# Mutational analysis of a nanobody designed against a phage protein

The target is a phage protein.

Target sequence: MAKYRKKPVEVEAFLFDVDPAPDWFIEKTNSREIVLGYEMDSVFCLIPTLEGQMYGSAGDYIIKGIQGEIYPCKADIFEATYEKVE

Starting nanobody, numbered sequentially along the chain: QVQLQESGGGLVQAGGSLRLSCAASGRTRSILQVGWFRQAPGKEREFVAAINFVLRITKYVDSVKGRFTISRDNSKNTVYLEMNSLKPEDTAVYYCGARLLSSDYRLDWEEMDYWGQGTQVTVSS

Co-folded model of the target and the binder:
Amino acid sequence: MAKYRKKPVEVEAFLFDVDPAPDWFIEKTNSREIVLGYEMDSVFCLIPTLEGQMYGSAGDYIIKGIQGEIYPCKADIFEATYEKVE
Amino acid sequence: QVQLQESGGGLVQAGGSLRLSCAASGRTRSILQVGWFRQAPGKEREFVAAINFVLRITKYVDSVKGRFTISRDNSKNTVYLEMNSLKPEDTAVYYCGARLLSSDYRLDWEEMDYWGQGTQVTVSS
Repeated sequence: MAKYRKKPVEVEAFLFDVDPAPDWFIEKTNSREIVLGYEMDSVFCLIPTLEGQMYGSAGDYIIKGIQGEIYPCKADIFEATYEKVE
Repeated sequence: QVQLQESGGGLVQAGGSLRLSCAASGRTRSILQVGWFRQAPGKEREFVAAINFVLRITKYVDSVKGRFTISRDNSKNTVYLEMNSLKPEDTAVYYCGARLLSSDYRLDWEEMDYWGQGTQVTVSS
């Protein structure tokens, strides 16, 4: 059984409804590719991905991958798997 | 149902400063965006500045950029317009407007669902 190690990559990300949204996210909301909504006193986003439409909640990270793919990630999962690069 | 109340207008010398407040009441949790507009006598109402609560971005008309700052105080449901280096051409009635988030969102800096009654700003030379 072979073991593998994932190659390191750097991505862009922001905290939805916490950080100012970057231009690449704003552009997708303007085109309605990413849909913003409001329900139960909270904001959410709907993001199309290759694996289907995903929900991003307030406080989730929104990630732009190296191929330009956009997807949400729960904050605790993101913080366990990513570190800030300066 | 959202109600907006402007305050902080008045008479000020050119080069002076004022801070306008837009206090919101009612169903304020659904407010997506607050904007400031102004209308001088004989002119159409024009956009001044807005702040988007979800995307956390701001927009200013070019004539006020660098002089005016829009900001929000969540704990008081209040949006401010800090106006510095005021000029006589800034004289107008200033209105705040609020836009509610809906299921069919698109970014539009000037679309507003509710309006305040306005506050007079007069800048003398």

All structures here are computed rather than measured, so every effect on binding is a prediction.

## 1. L101→T

The CDR3 mutation L101→T scores below the starting design, which remains the parent. Leucine lies against G37 and Y38 in a target strand, whereas threonine cannot be placed with confidence. A shorter, more polar side chain probably covers this glycine and aromatic ring less well.

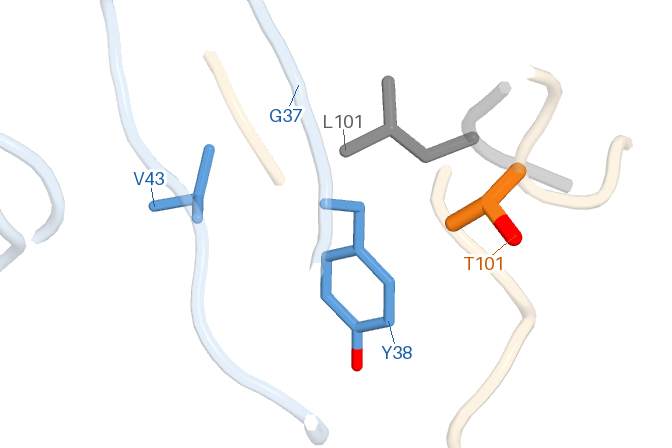
L101→T, with the old side chain in gray, the new one in orange and target residues G37, Y38 and V43 in blue. Throughout, dashed lines are the polar contacts of just the one model drawn; only those that persist from model to model count as bonds in the text.

## 2. L55→H

With L55→H in CDR2, the variant ranks higher and becomes the parent. Both residues form a backbone hydrogen bond with target A21 and contact A21 and F25. Histidine gives up L36 but reaches I26 and T29 on the target helix, hydrogen bonding to T29. A ring that can both pack and bond plausibly suits this partly polar site.

Other contacts shift too. Binder Y105 gains target T29 and R32, and binder R106 gains N30, while binder V54, R56 and I57 lose F16, P20 and I26, respectively.

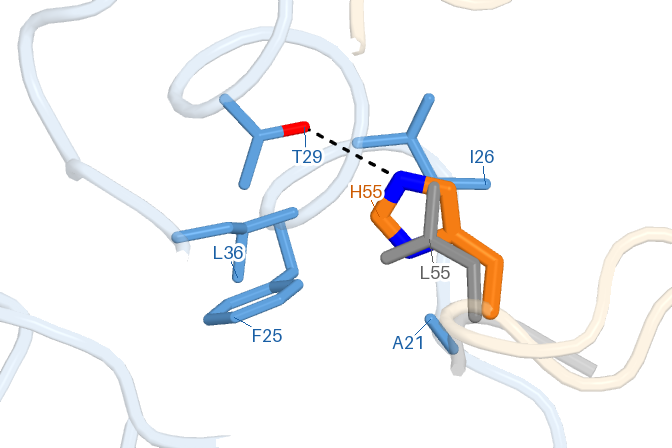
L55→H among target residues A21, F25, I26, T29 and L36.

## 3. R106→G

Predicted affinity is lower for R106→G in CDR3, and arginine is retained. It rests against N30 of the target helix, while glycine only grazes N30 and R32. The lost packing is a likely cost, and glycine may also loosen the loop.

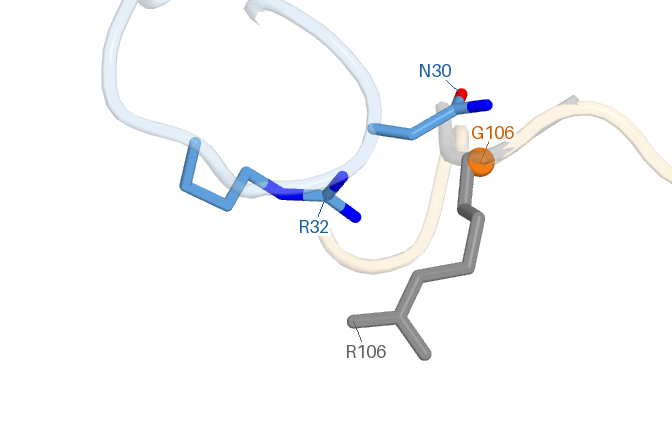
R106→G beside target N30 and R32.

## 4. R56→P

The CDR2 variant R56→P ranks far lower than the parent. Arginine lies along the target loop formed by D17, V18 and D19, making a salt bridge with D17 and a hydrogen bond to its backbone. Proline has no reliable modelled position. It removes the positive charge facing this acidic loop and restricts the binder's backbone, either of which could contribute.

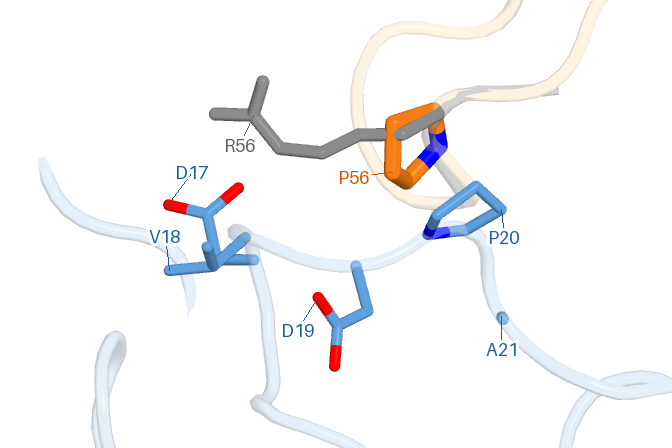
R56→P laid onto the parent's pose, with target residues D17 to A21.

## 5. R56→N

At the same position, R56→N also scores far below the parent. Asparagine keeps the hydrogen bond to the target D17 backbone but loses the salt bridge and the packing along D17 to D19. A new contact between binder I57 and target P20 does not compensate. The hydrogen bond alone thus seems insufficient, pointing to a need for charge, length or both.

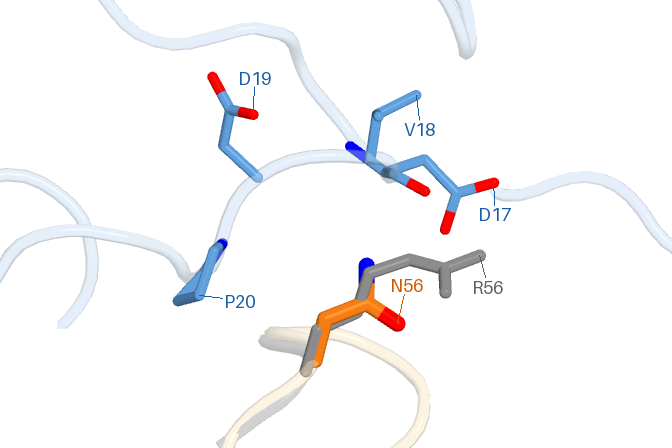
R56→N against target D17, V18, D19 and P20.

## 6. R29→G

R29→G, in CDR1, scores above the parent and is carried forward. Arginine's packing and salt bridge with target D41 disappear. Instead, the glycine backbone hydrogen bonds to target Y38, and binder V54 gains contact with target V43. Removing the side chain may let the binder settle against the target strands, a fit apparently worth more than this salt bridge.

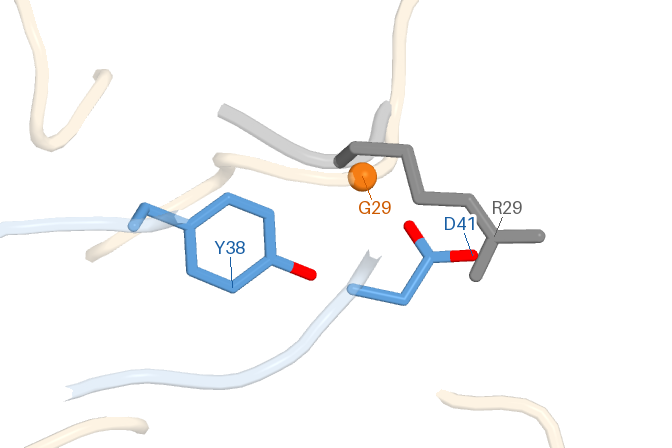
R29→G near target Y38 and D41.

## 7. H55→L + Y105→S

Combining the CDR2 reversion H55→L with Y105→S in CDR3 gives a variant that ranks lower, and neither mutation is kept. Leucine preserves the backbone bond with target A21 but no longer touches or bonds to T29. Tyrosine spans target T29, R32, V35 and L36 and hydrogen bonds to the L36 backbone, while serine retains only packing with L36. Both sites lose interactions, so the cost cannot be assigned to either alone.

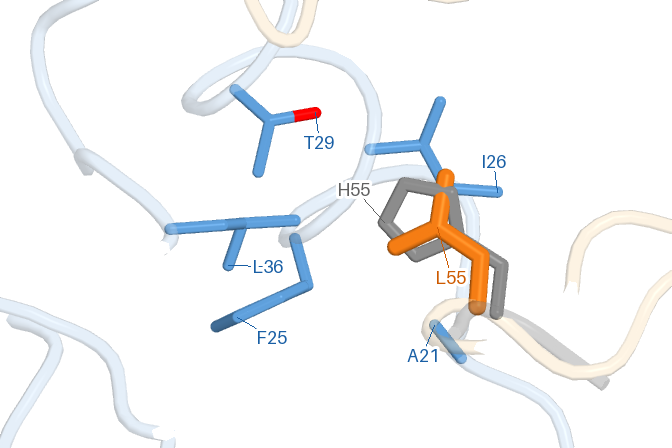
H55→L with target A21, F25, I26, T29 and L36.

## 8. H55→F

The single mutation H55→F has lower predicted affinity than the parent. Phenylalanine touches the same target residues as histidine and adds L36, but it cannot hydrogen bond to T29. Binder Y105 also loses contact with target T29 and V35. Together with the leucine results, this suggests that histidine's compact, polar ring matters more here than added hydrophobic surface.

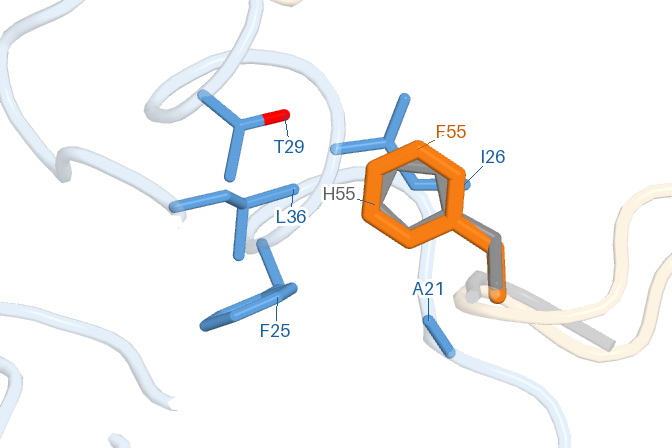
H55→F surrounded by target A21, F25, I26, T29 and L36.

## 9. S30→F + R56→K

The pair S30→F + R56→K, in CDR1 and CDR2, ranks higher and becomes the parent. Phenylalanine keeps serine's contact with target Y38 and extends to V43, as a large ring can on a hydrophobic surface. Lysine preserves the salt bridge to target D17 and the packing along D17 to D19, though not the hydrogen bond to the backbone.

Elsewhere, binder S103 gains a backbone hydrogen bond to target R32, while binder G29 loses its bond to Y38 and binder D104 its salt bridge with R32. The added packing may explain the gain, but neither mutation is tested alone.

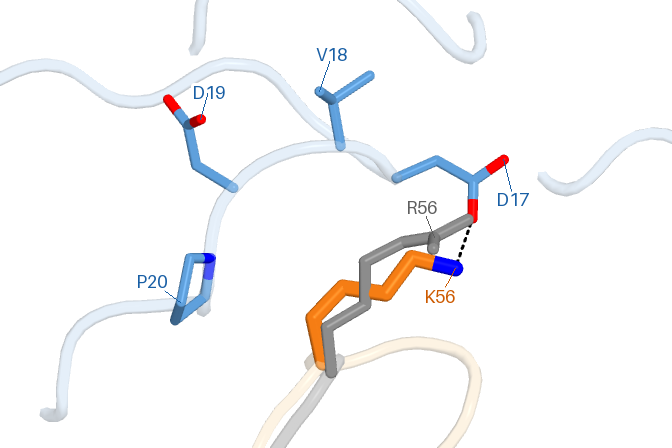
R56→K alongside target residues D17 to P20.

## 10. I57→L

I57→L in CDR2 scores below the parent. Either side chain only brushes target P20, A21 and I26, so the direct contacts do not explain the result. The effect may be indirect: although binder L101 gains target L36, binder S103 loses its hydrogen bond to R32, and binder Y105 loses R32 and V35.

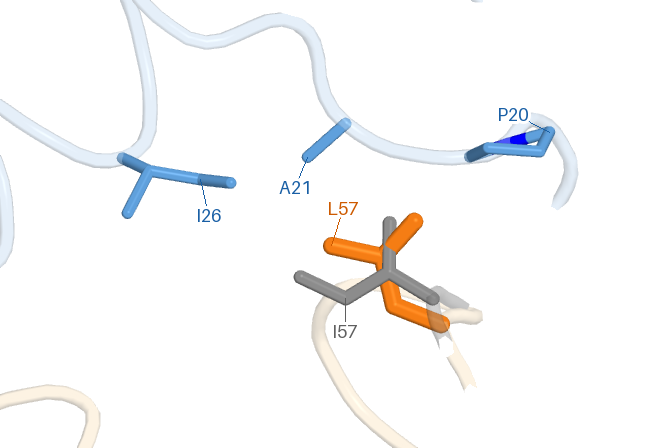
I57→L near target P20, A21 and I26.

## 11. Y105→F

Removing a CDR3 hydroxyl through Y105→F leaves predicted affinity lower, so tyrosine stays. The hydrogen bond to the target L36 backbone is lost, and the ring now touches L36 and G37 but not T29, R32 or V35. In CDR2, H55 loses its bond to target T29, and V54 loses target L36 and V43. The hydroxyl seems to position the ring and perhaps the neighbouring loop as well.

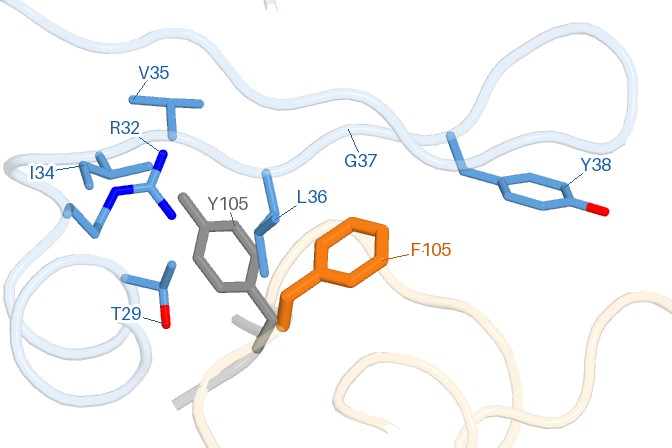
Y105→F with target T29, R32 and I34 to Y38.

## 12. G29→L

The CDR1 variant G29→L ranks far lower than the parent. Glycine makes only marginal contact with target Y38, whereas leucine sits against the charged D41, a poor partner for a hydrocarbon side chain. Binder F30 loses target V43, and binder V54 loses both L36 and V43. As with arginine, bulk at position 29 appears to hinder close packing on the target strands.

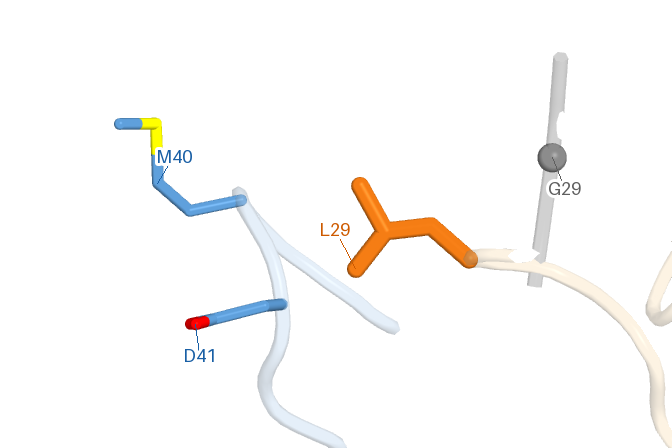
G29→L near target M40 and D41, with the parent laid onto the variant's pose.

## 13. S103→D

S103→D in CDR3 scores about level with the parent and is not adopted. Both residues hydrogen bond to target R32 through their backbone, which probably explains the indifference to this exchange. Despite its complementary charge, aspartate forms no salt bridge with R32 in the model.

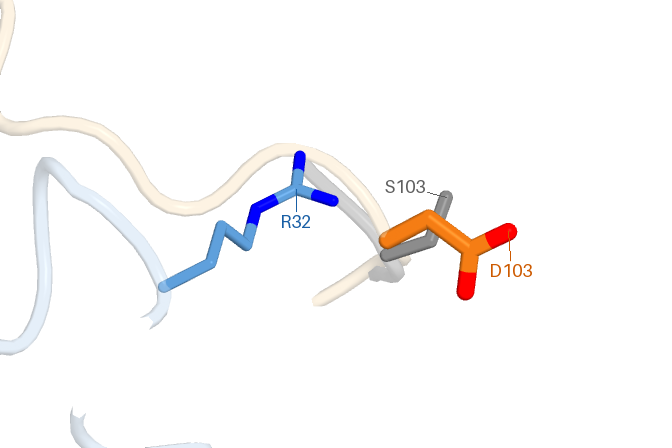
S103→D beside target R32.

## 14. R106→K

Predicted affinity is essentially unchanged by R106→K, and the parent keeps its CDR3 arginine. Lysine rests against target N30 just as arginine does. Given the lower rank of glycine, a long side chain appears useful here, with no specific need for arginine's guanidinium group.

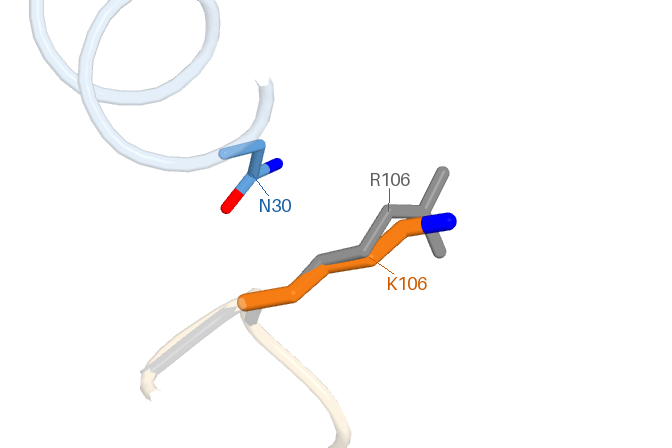
R106→K beside target N30.

## 15. V54→F

Enlarging a CDR2 side chain with V54→F yields a variant that scores below the parent. Phenylalanine contacts target L36 and V43, which valine already reaches. Binder I57 gains target P20, but binder K56 loses V18 and binder L101 loses G37. The ring may therefore displace other parts of the interface without finding new partners of its own.

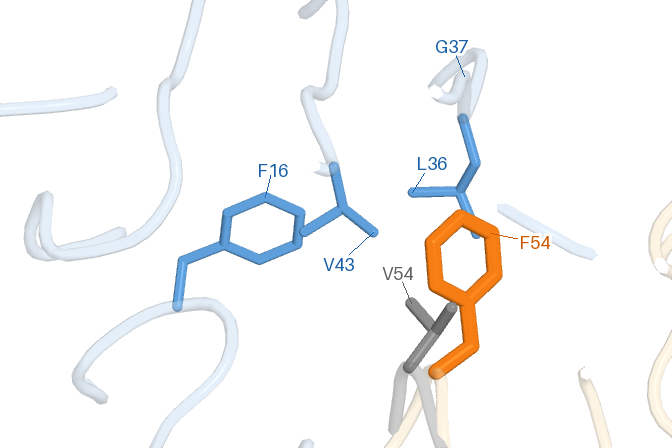
V54→F among target F16, L36, G37 and V43.

## 16. F30→M + Y105→F

F30→M + Y105→F, in CDR1 and CDR3, ranks lower and is set aside. Methionine makes no persistent contact, whereas F30 covers target Y38 and V43. F105 again lacks the bond to the target L36 backbone and the contacts with T29, R32 and V35, and binder V54 again loses L36 and V43. Binder D104 recovers its salt bridge with target R32 without offsetting these losses. Since Y105→F ranks lower by itself, the contribution of F30→M remains uncertain.

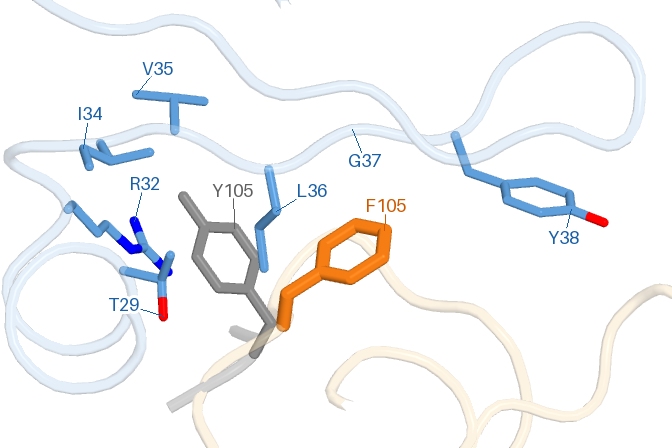
Y105→F in the double mutant, with target T29, R32 and I34 to Y38.

## 17. K56→G

With K56→G in CDR2, predicted affinity is far lower, and the parent stands. Glycine has no side chain to replace lysine's salt bridge with target D17 or its packing along D17 to D19, and its modelled position is uncertain. This agrees with the proline and asparagine variants in suggesting that the acidic loop needs a long, positively charged partner.

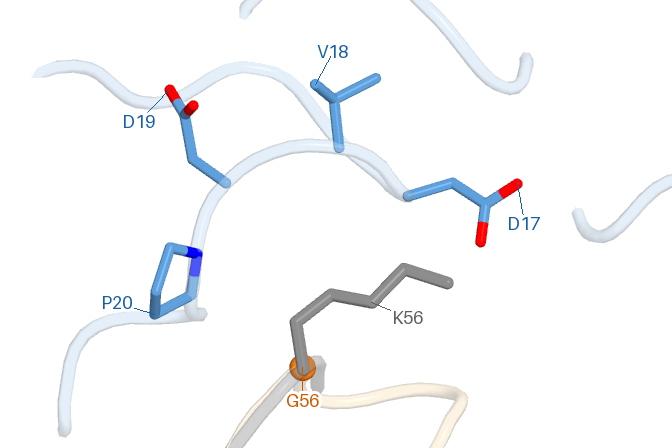
K56→G laid onto the parent's pose, with target residues D17 to P20.

## The final design and what the predictions favor

The best design is variant 9, which carries R29→G + S30→F + L55→H + R56→K. It ranks far higher than the starting nanobody, and its interface is predicted with confidence.

Final sequence: QVQLQESGGGLVQAGGSLRLSCAASGRTGFILQVGWFRQAPGKEREFVAAINFVHKITKYVDSVKGRFTISRDNSKNTVYLEMNSLKPEDTAVYYCGARLLSSDYRLDWEEMDYWGQGTQVTVSS

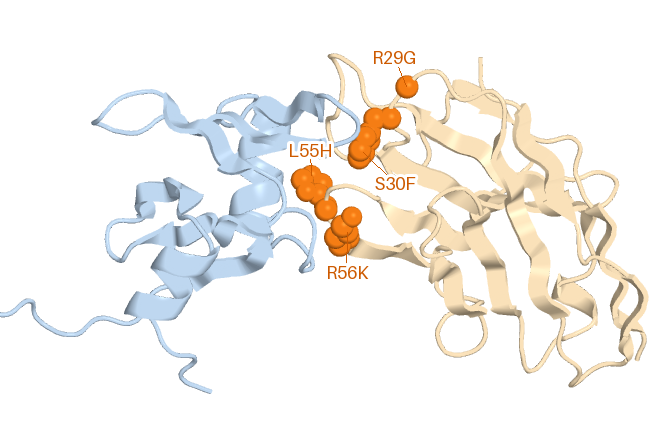
The final complex, with the target in pale blue, the binder in pale orange and side chains that differ from the start as orange spheres.

The predictions most strongly favor lysine or arginine at binder position 56, facing target D17 to D19. They also favor rings that combine packing with a hydrogen bond: histidine at 55, bonded to T29 on the target helix, and tyrosine at 105, bonded to the target L36 backbone.

On the target strands, the preferred binder side chains are hydrophobic and matched in size, with valine at 54 against L36 and V43, and leucine at 101 against G37 and Y38. Phenylalanine at 30 covers target Y38 and V43, although its contribution is never isolated. Glycine is favored at 29, isoleucine over leucine at 57, and arginine or lysine at 106. Position 103 bonds through its backbone and accepts serine or aspartate. Binder L107, which is never varied, contacts target I26 and makes a backbone hydrogen bond to N30.

The changes most worth avoiding are a short, uncharged residue at 56 and a bulky hydrophobic one at 29. The predictions also disfavor removing the polar groups at 55 and 105, enlarging 54, and shortening 101 or 106. Salt bridges need to be judged individually, since the best design keeps the one to target D17 but does without those to D41 and R32.